Engineer: The target is an acylphosphatase from Chitinophagaceae: MTTTHLLISGKVQGVFYRISAKKMADQLGVKGWIRNTPDGNVEALLQGDQDIINRFIAWCKKGPDGAQVSSVQVATKDNTALLTAASFEIVS

The starting binder is a nanobody: EVQLVESGGGLVQAGESLRLSCAASGSTSNIKIYGWYRQPPGKQREGVAAIFISGGTQYAESVKGRFAISKANAKNTVYLQMNSLRPEDTAVYYCKVFTSSGSYWGQGTQVTVSS

The predicted pose of the binder on its target:
């Protein structure tokens, strides 16, 4: 179980990014959360097996059709759980 | 290269409050997450609360509604307000920071809650 913190930049708000990300996370079994940030970007915390997290990150670099993703930064990564999550949630 | 100093622990009675502080110094510019963990007697260290660079927060279920994490960015300090304390909250509380280059732990502060 690893915890990965992502900062996602680009045209990523108002393009169904968070809803699409939740769909992907649910399909892959990624737990955690995703939110829009006040500066116009997206932040996510991912919990799961490293292989599944890597697949989710690969999706994040493309996003849904309306998005223009400039970068996906792995801001932190830790081999311990930060906190246990039951699902992947969109938070405001 | 980040140093963390926790303070504010002590002995209190059930139902009372404590506020823990964690002051970060050194190479603090890349801190992305501040976390509080605790280790109850004879148990593994567990996550309690976290605050993210974006301002988002996350709590362990056992402390939701009773504990509140906050930070003062100008002071590189994170706080844990612990209300309605219970004997089961007795633990050594640790501050942890996650940076782009690694994570760092504080030395811990003892919180003891008696009935």
């Amino acid at each position: 179980m690893t915890t990965t913190h992502l900062l996602i930049s680009g045209k990523v708000q108002g393009v169904f990014y968070r809803i699409s990300a939740k769909k992907m996370a649910d399909q892959l079994g990624v737990k955690g959360w995703i939110r829009n940030t006040p500066d116009g970007n997206v932040e996510a915390l991912l919990q799961g097996d490293q292989d599944i997290i890597n697949r989710f990150i690969a999706w994040c670099k493309k996003g849904p059709d309306g998005a223009q993703v400039s970068s996906v930064q792995v801001a932190t990564k830790d081999n311990t759980a930060l906190l246990t999550a039951a699902s992947f949630e969109i938070v405001s | 290269e980040v140093q963390l100093v926790e303070s504010g622990g002590g002995l209190v009675q059930a139902g009372e409050s404590l506020r823990l502080s964690c002051a970060a110094s050194g190479s603090t510019s890349n801190i992305k997450i501040y976390g509080w963990y605790r280790q109850p007697p004879g148990k593994q260290r567990e996550g309690v609360a976290a605050i993210f660079i974006s301002g988002g927060t996350q709590y362990a279920e056992s402390v939701k509604g009773r504990f509140a994490i906050s930070k003062a960015n100008a002071k590189n300090t994170v706080y844990l307000q612990m209300n309605s304390l219970r004997p089961e909250d007795t633990a050594v509380y640790y501050c942890k920071v996650f940076t782009s280059s690694g994570s760092y732990w504080g030395q811990g502060t003892q919180v003891t809650v008696s009935s």

Which surface are we discussing?

Analyst: A face of the target's sheet, including H5, L7, W33, R35, E43 and L45, bordered by loop residues such as D78, L82 and V91. Numbering is sequential along each chain, with no antibody scheme. All structures and binding outcomes here are computed, not measured.

Engineer: What do the binder's K32 in CDR1, F52 in CDR2 and T99 in CDR3 touch, and do K32R, F52V and T99Y make it a better binder?

Analyst: The starting design, our reference, has no reliable placement on the target, so its contacts are unknown. The prediction is a worse binder, also without a dependable pose.

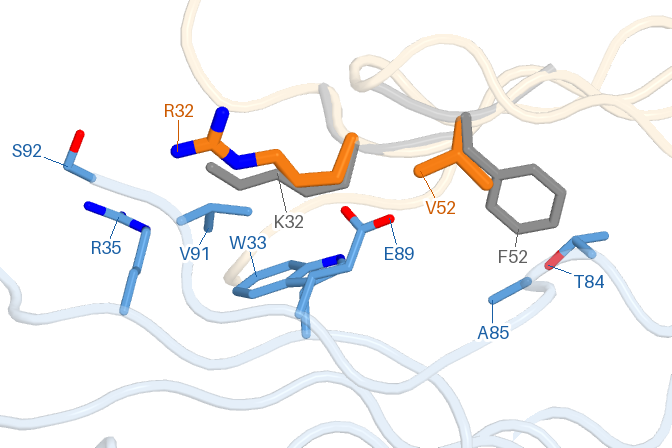
F52V and K32R near target W33, R35 and V91, with the old binder overlaid on the new pose, old side chains gray, new ones orange and target residues blue. Only one of the repeated predictions is pictured each time, with dashes for its possible hydrogen bonds; the discussion ignores those that don't recur across predictions.

Engineer: After F98R in CDR3, does it bind more or less avidly?

Analyst: Less avidly, the prediction suggests. An aromatic ring gives way to a positive charge, but no trustworthy contacts explain the result.

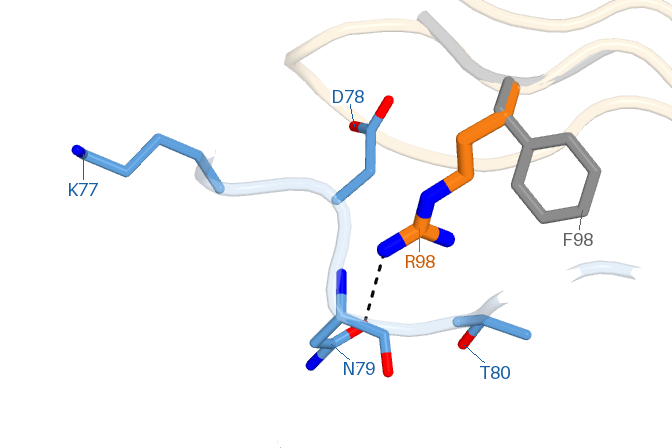
F98R overlaid near target K77, D78 and T80.

Engineer: Gain, loss or no change from I53R and Y59L in CDR2, with S103K in CDR3?

Analyst: A predicted loss. The pose stays uncertain, and no single mutation can be blamed.

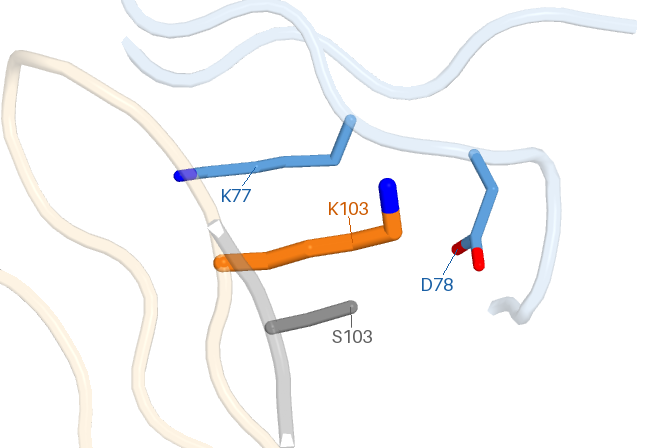
S103K beside target K77 and D78.

Engineer: Is binding better after I33K in CDR1, or not?

Analyst: It's modelled as worse. Lysine may be a poor substitute for a hydrophobic side chain here, though there is no firm pose to check that against.

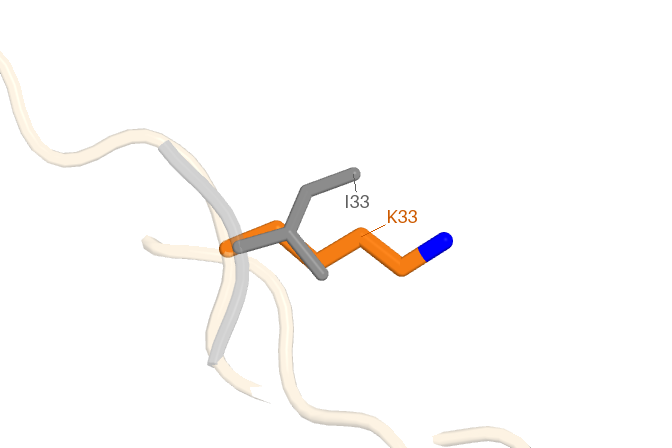
I33K in overlay, with no target residue close enough to draw.

Engineer: Assume A50L, F52Y and S54N are introduced in CDR2. Is binding predicted to drop?

Analyst: Yes, it is. All three side chains grow, but where they would meet the target is unresolved.

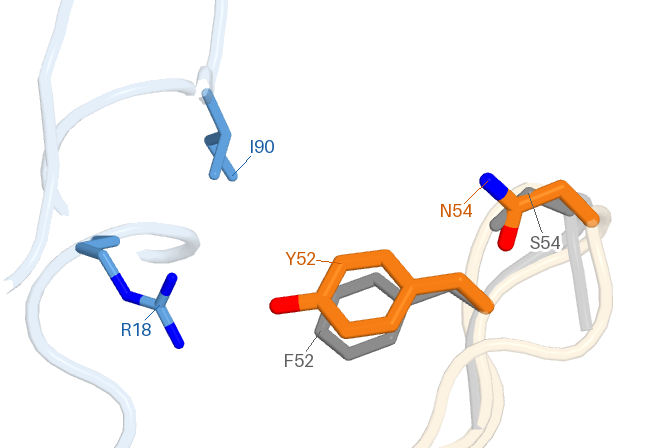
F52Y and S54N overlaid near target R18 and I90.

Engineer: What's the binding outcome of K32S, A50F and T99V?

Analyst: A computed reduction. Removing a charge and adding hydrophobic bulk does not settle the binder onto a site.

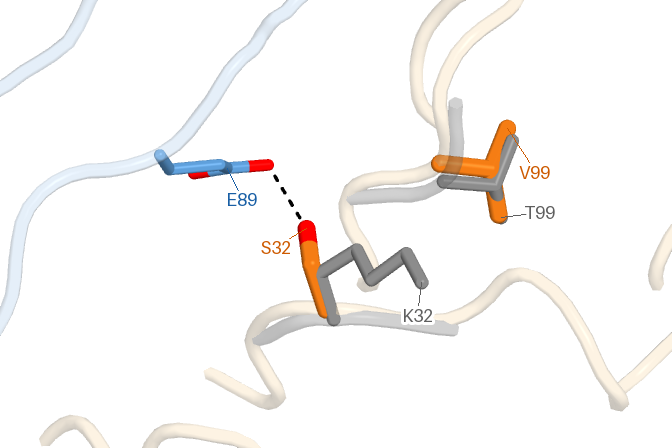
K32S and T99V in overlay, with target E89.

Engineer: Do I33K, F52S and T99R make a better binder?

Analyst: No, a worse one by prediction, again with no clear placement. I33K is unfavorable alone, so it may contribute here.

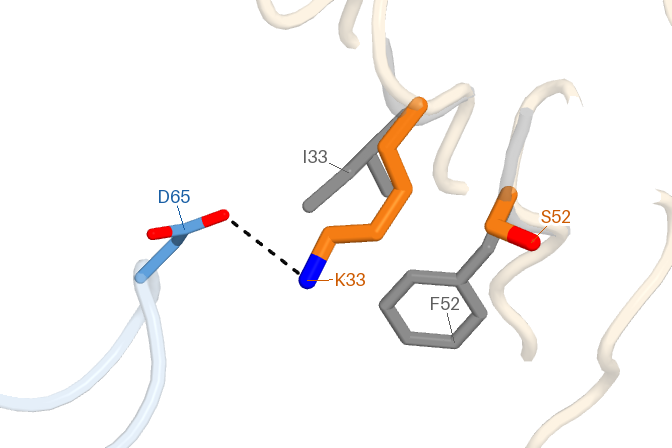
F52S and I33K in overlay, with target D65.

Engineer: After A50V, G56E and T99S, is binding more or less avid?

Analyst: Less avid, as modelled. CDR2 trades a flexible glycine for an acid, but the pose is too doubtful to supply a cause.

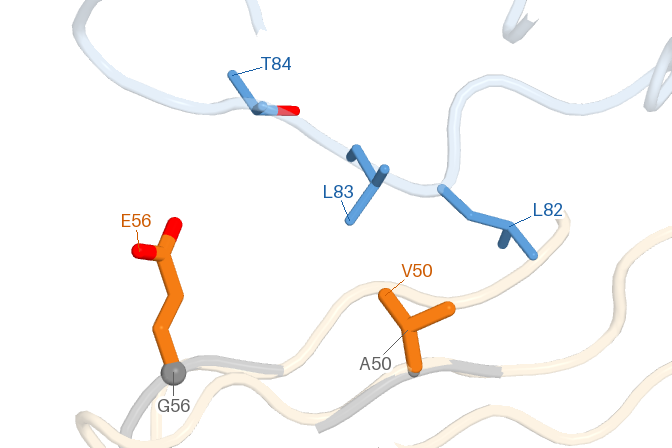
A50V and G56E overlaid near target L82, L83 and T84.

Engineer: Gain, loss or no change from I53V, G56D and F98Y?

Analyst: A computed loss, with no reliable contacts. Both variants with an acid at binder position 56 fare worse, though each carries other mutations.

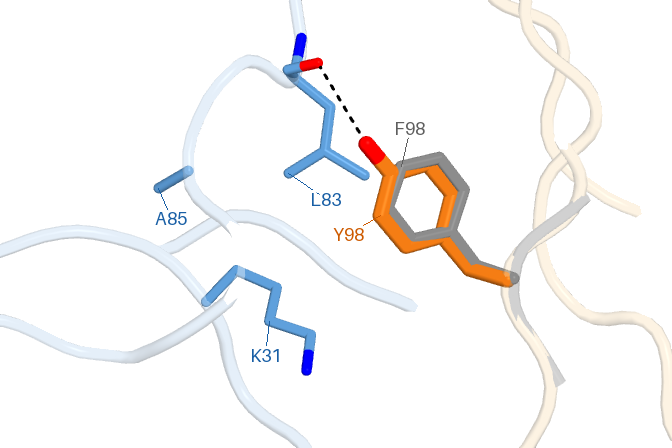
F98Y overlaid near target K31, L83 and A85.

Engineer: Is binding better after I53K alone, or not?

Analyst: It's predicted to be worse. Together with the variant containing I53R, that suggests positive charge is unwelcome here, although neither has a convincing pose.

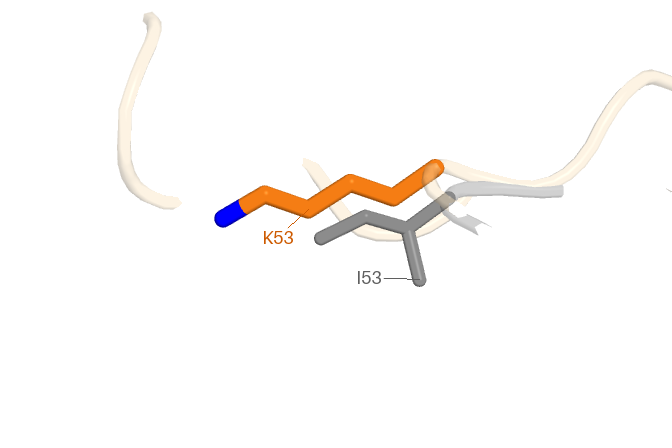
I53K in overlay, with no target residue within drawing range.

Engineer: Suppose S54L is introduced. Is binding predicted to drop?

Analyst: No, it's predicted to stay about level. Swapping the hydroxyl for a larger hydrophobic group leaves the placement uncertain, and the starting design remains the reference.

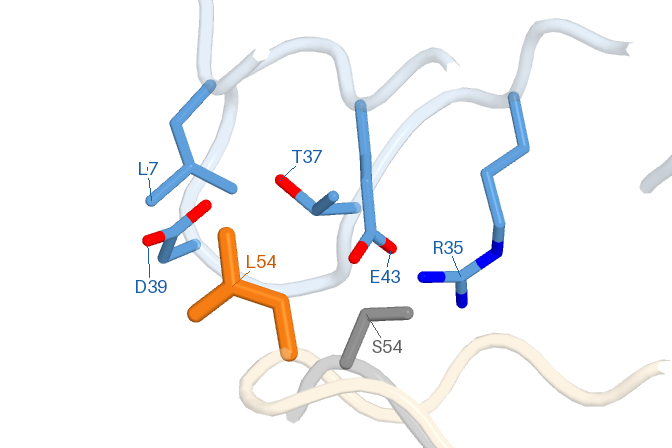
S54L near target L7, R35 and E43.

Engineer: What's the outcome of K32V, A50N and S103R?

Analyst: A reduction in expected binding. A positive charge moves from CDR1 to CDR3, with no credible interface to interpret.

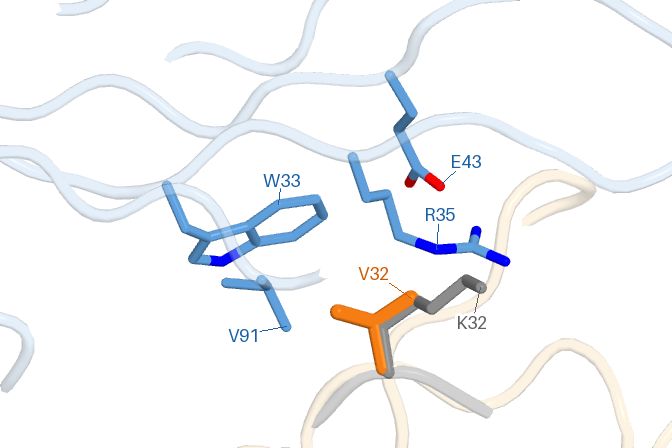
K32V overlaid near target W33, R35 and E43.

Engineer: Does G56Y make this a better binder?

Analyst: Yes, a far better one by prediction, and it becomes the reference. The binder now has a defined pose, with Y56 resting against the target's W33, R35 and V91. An aromatic ring suits tryptophan, valine and arginine's flat charged group, so it probably supplies an anchor that glycine cannot.

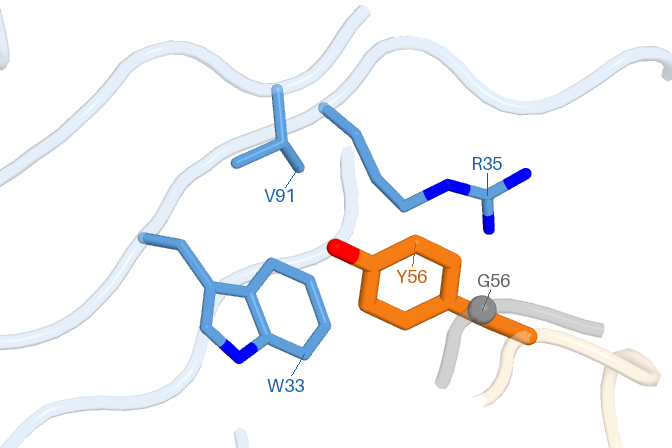
G56Y with target W33, R35 and V91.

Engineer: With that tyrosine on those residues, does Y56F bind more or less avidly?

Analyst: Apparently neither; predicted binding looks about the same. Phenylalanine touches the same target residues, suggesting that the ring matters more than the hydroxyl. The reference keeps Y56.

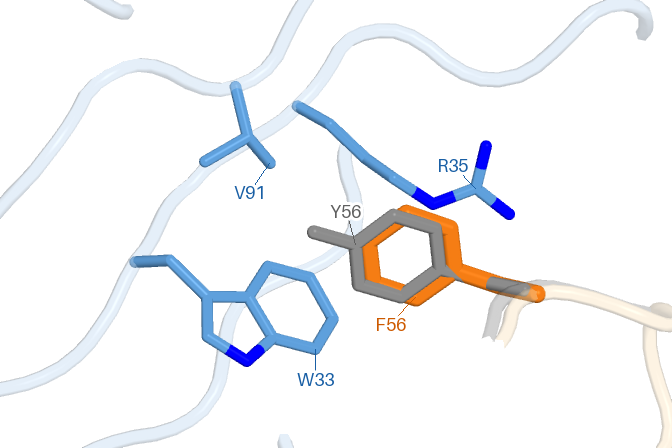
Y56F with target W33, R35 and V91.

Engineer: The reference's S103 hydrogen-bonds to target D78. Gain, loss or no change from S103K?

Analyst: A predicted loss, so serine stays. Lysine lies against D78 and forms a salt bridge, but the binder's I33 and F52 lose contact with target L82, and its K96 loses a hydrogen bond to target T80. The longer side chain may shift the binder, costing more than the charge pair returns.

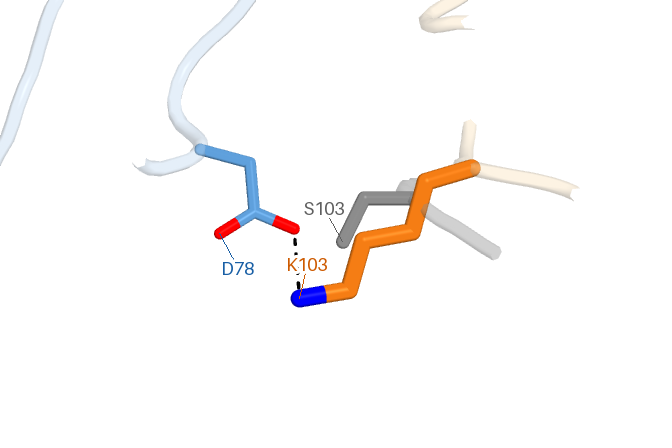
S103K with target D78.

Engineer: In the reference, K32 touches target A75 and T76; F52 touches target H5, W33, L45 and L82; and F98 touches target T76, D78 and L82. Is binding better after K32R, F52Y and F98L, or not?

Analyst: Better, yes, as predicted, and all three carry forward. R32 hydrogen-bonds to target H5 and lies along H5, L7, Q73 and A75. Y52 keeps target H5, W33 and L45 but leaves L82, while L98 meets target A75 and K77.

Elsewhere, the binder's I33 comes off target L82, its Y37 loses a hydrogen bond to the backbone of target A81, and its Q58 stops packing against target W33. Arginine's reach across the sheet may outweigh those losses, but no variant isolates it. K32R and F52Y each appeared in unfavorable variants lacking Y56, so context probably matters.

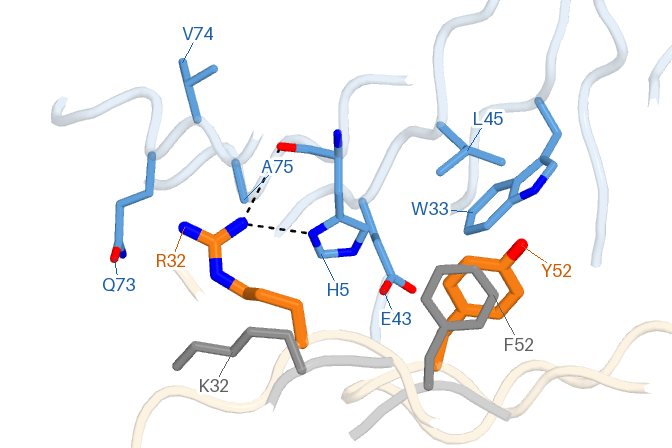
F52Y and K32R with target H5, W33, L45, Q73 and A75.

Engineer: Which design is best overall?

Analyst: The one combining K32R, F52Y, G56Y and F98L: EVQLVESGGGLVQAGESLRLSCAASGSTSNIRIYGWYRQPPGKQREGVAAIYISGYTQYAESVKGRFAISKANAKNTVYLQMNSLRPEDTAVYYCKVLTSSGSYWGQGTQVTVSS

It is predicted to bind far better than the start, with moderate confidence in its interface.

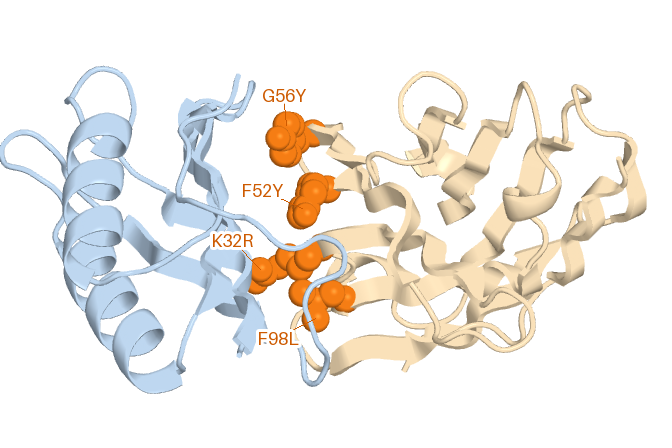
The whole final complex, with the target pale blue, the binder pale orange and side chains that differ from the start as orange spheres.

Engineer: What does this target want from a binder?

Analyst: The predictions most clearly favor an aromatic ring at binder position 56, tyrosine or phenylalanine, against target W33, R35 and V91. Alongside it they favor, as a set, arginine at 32 reaching target H5, tyrosine at 52 over target H5, W33 and L45, and leucine at 98 beside target A75 and K77.

Unchanged binder residues complete the modelled interface. I33 and I53 provide hydrophobic contact with target H5 and L7 respectively, while Y37 and A50 meet target L82. Polar S54 hydrogen-bonds to target R35 and E43, and the binder's Q58 to target W33.

The predictions disfavor lysine at binder position 103, despite its salt bridge. More tentatively, since those poses are uncertain, they disfavor replacing the hydrophobic residues at 33, 53 or 98 with positive charges.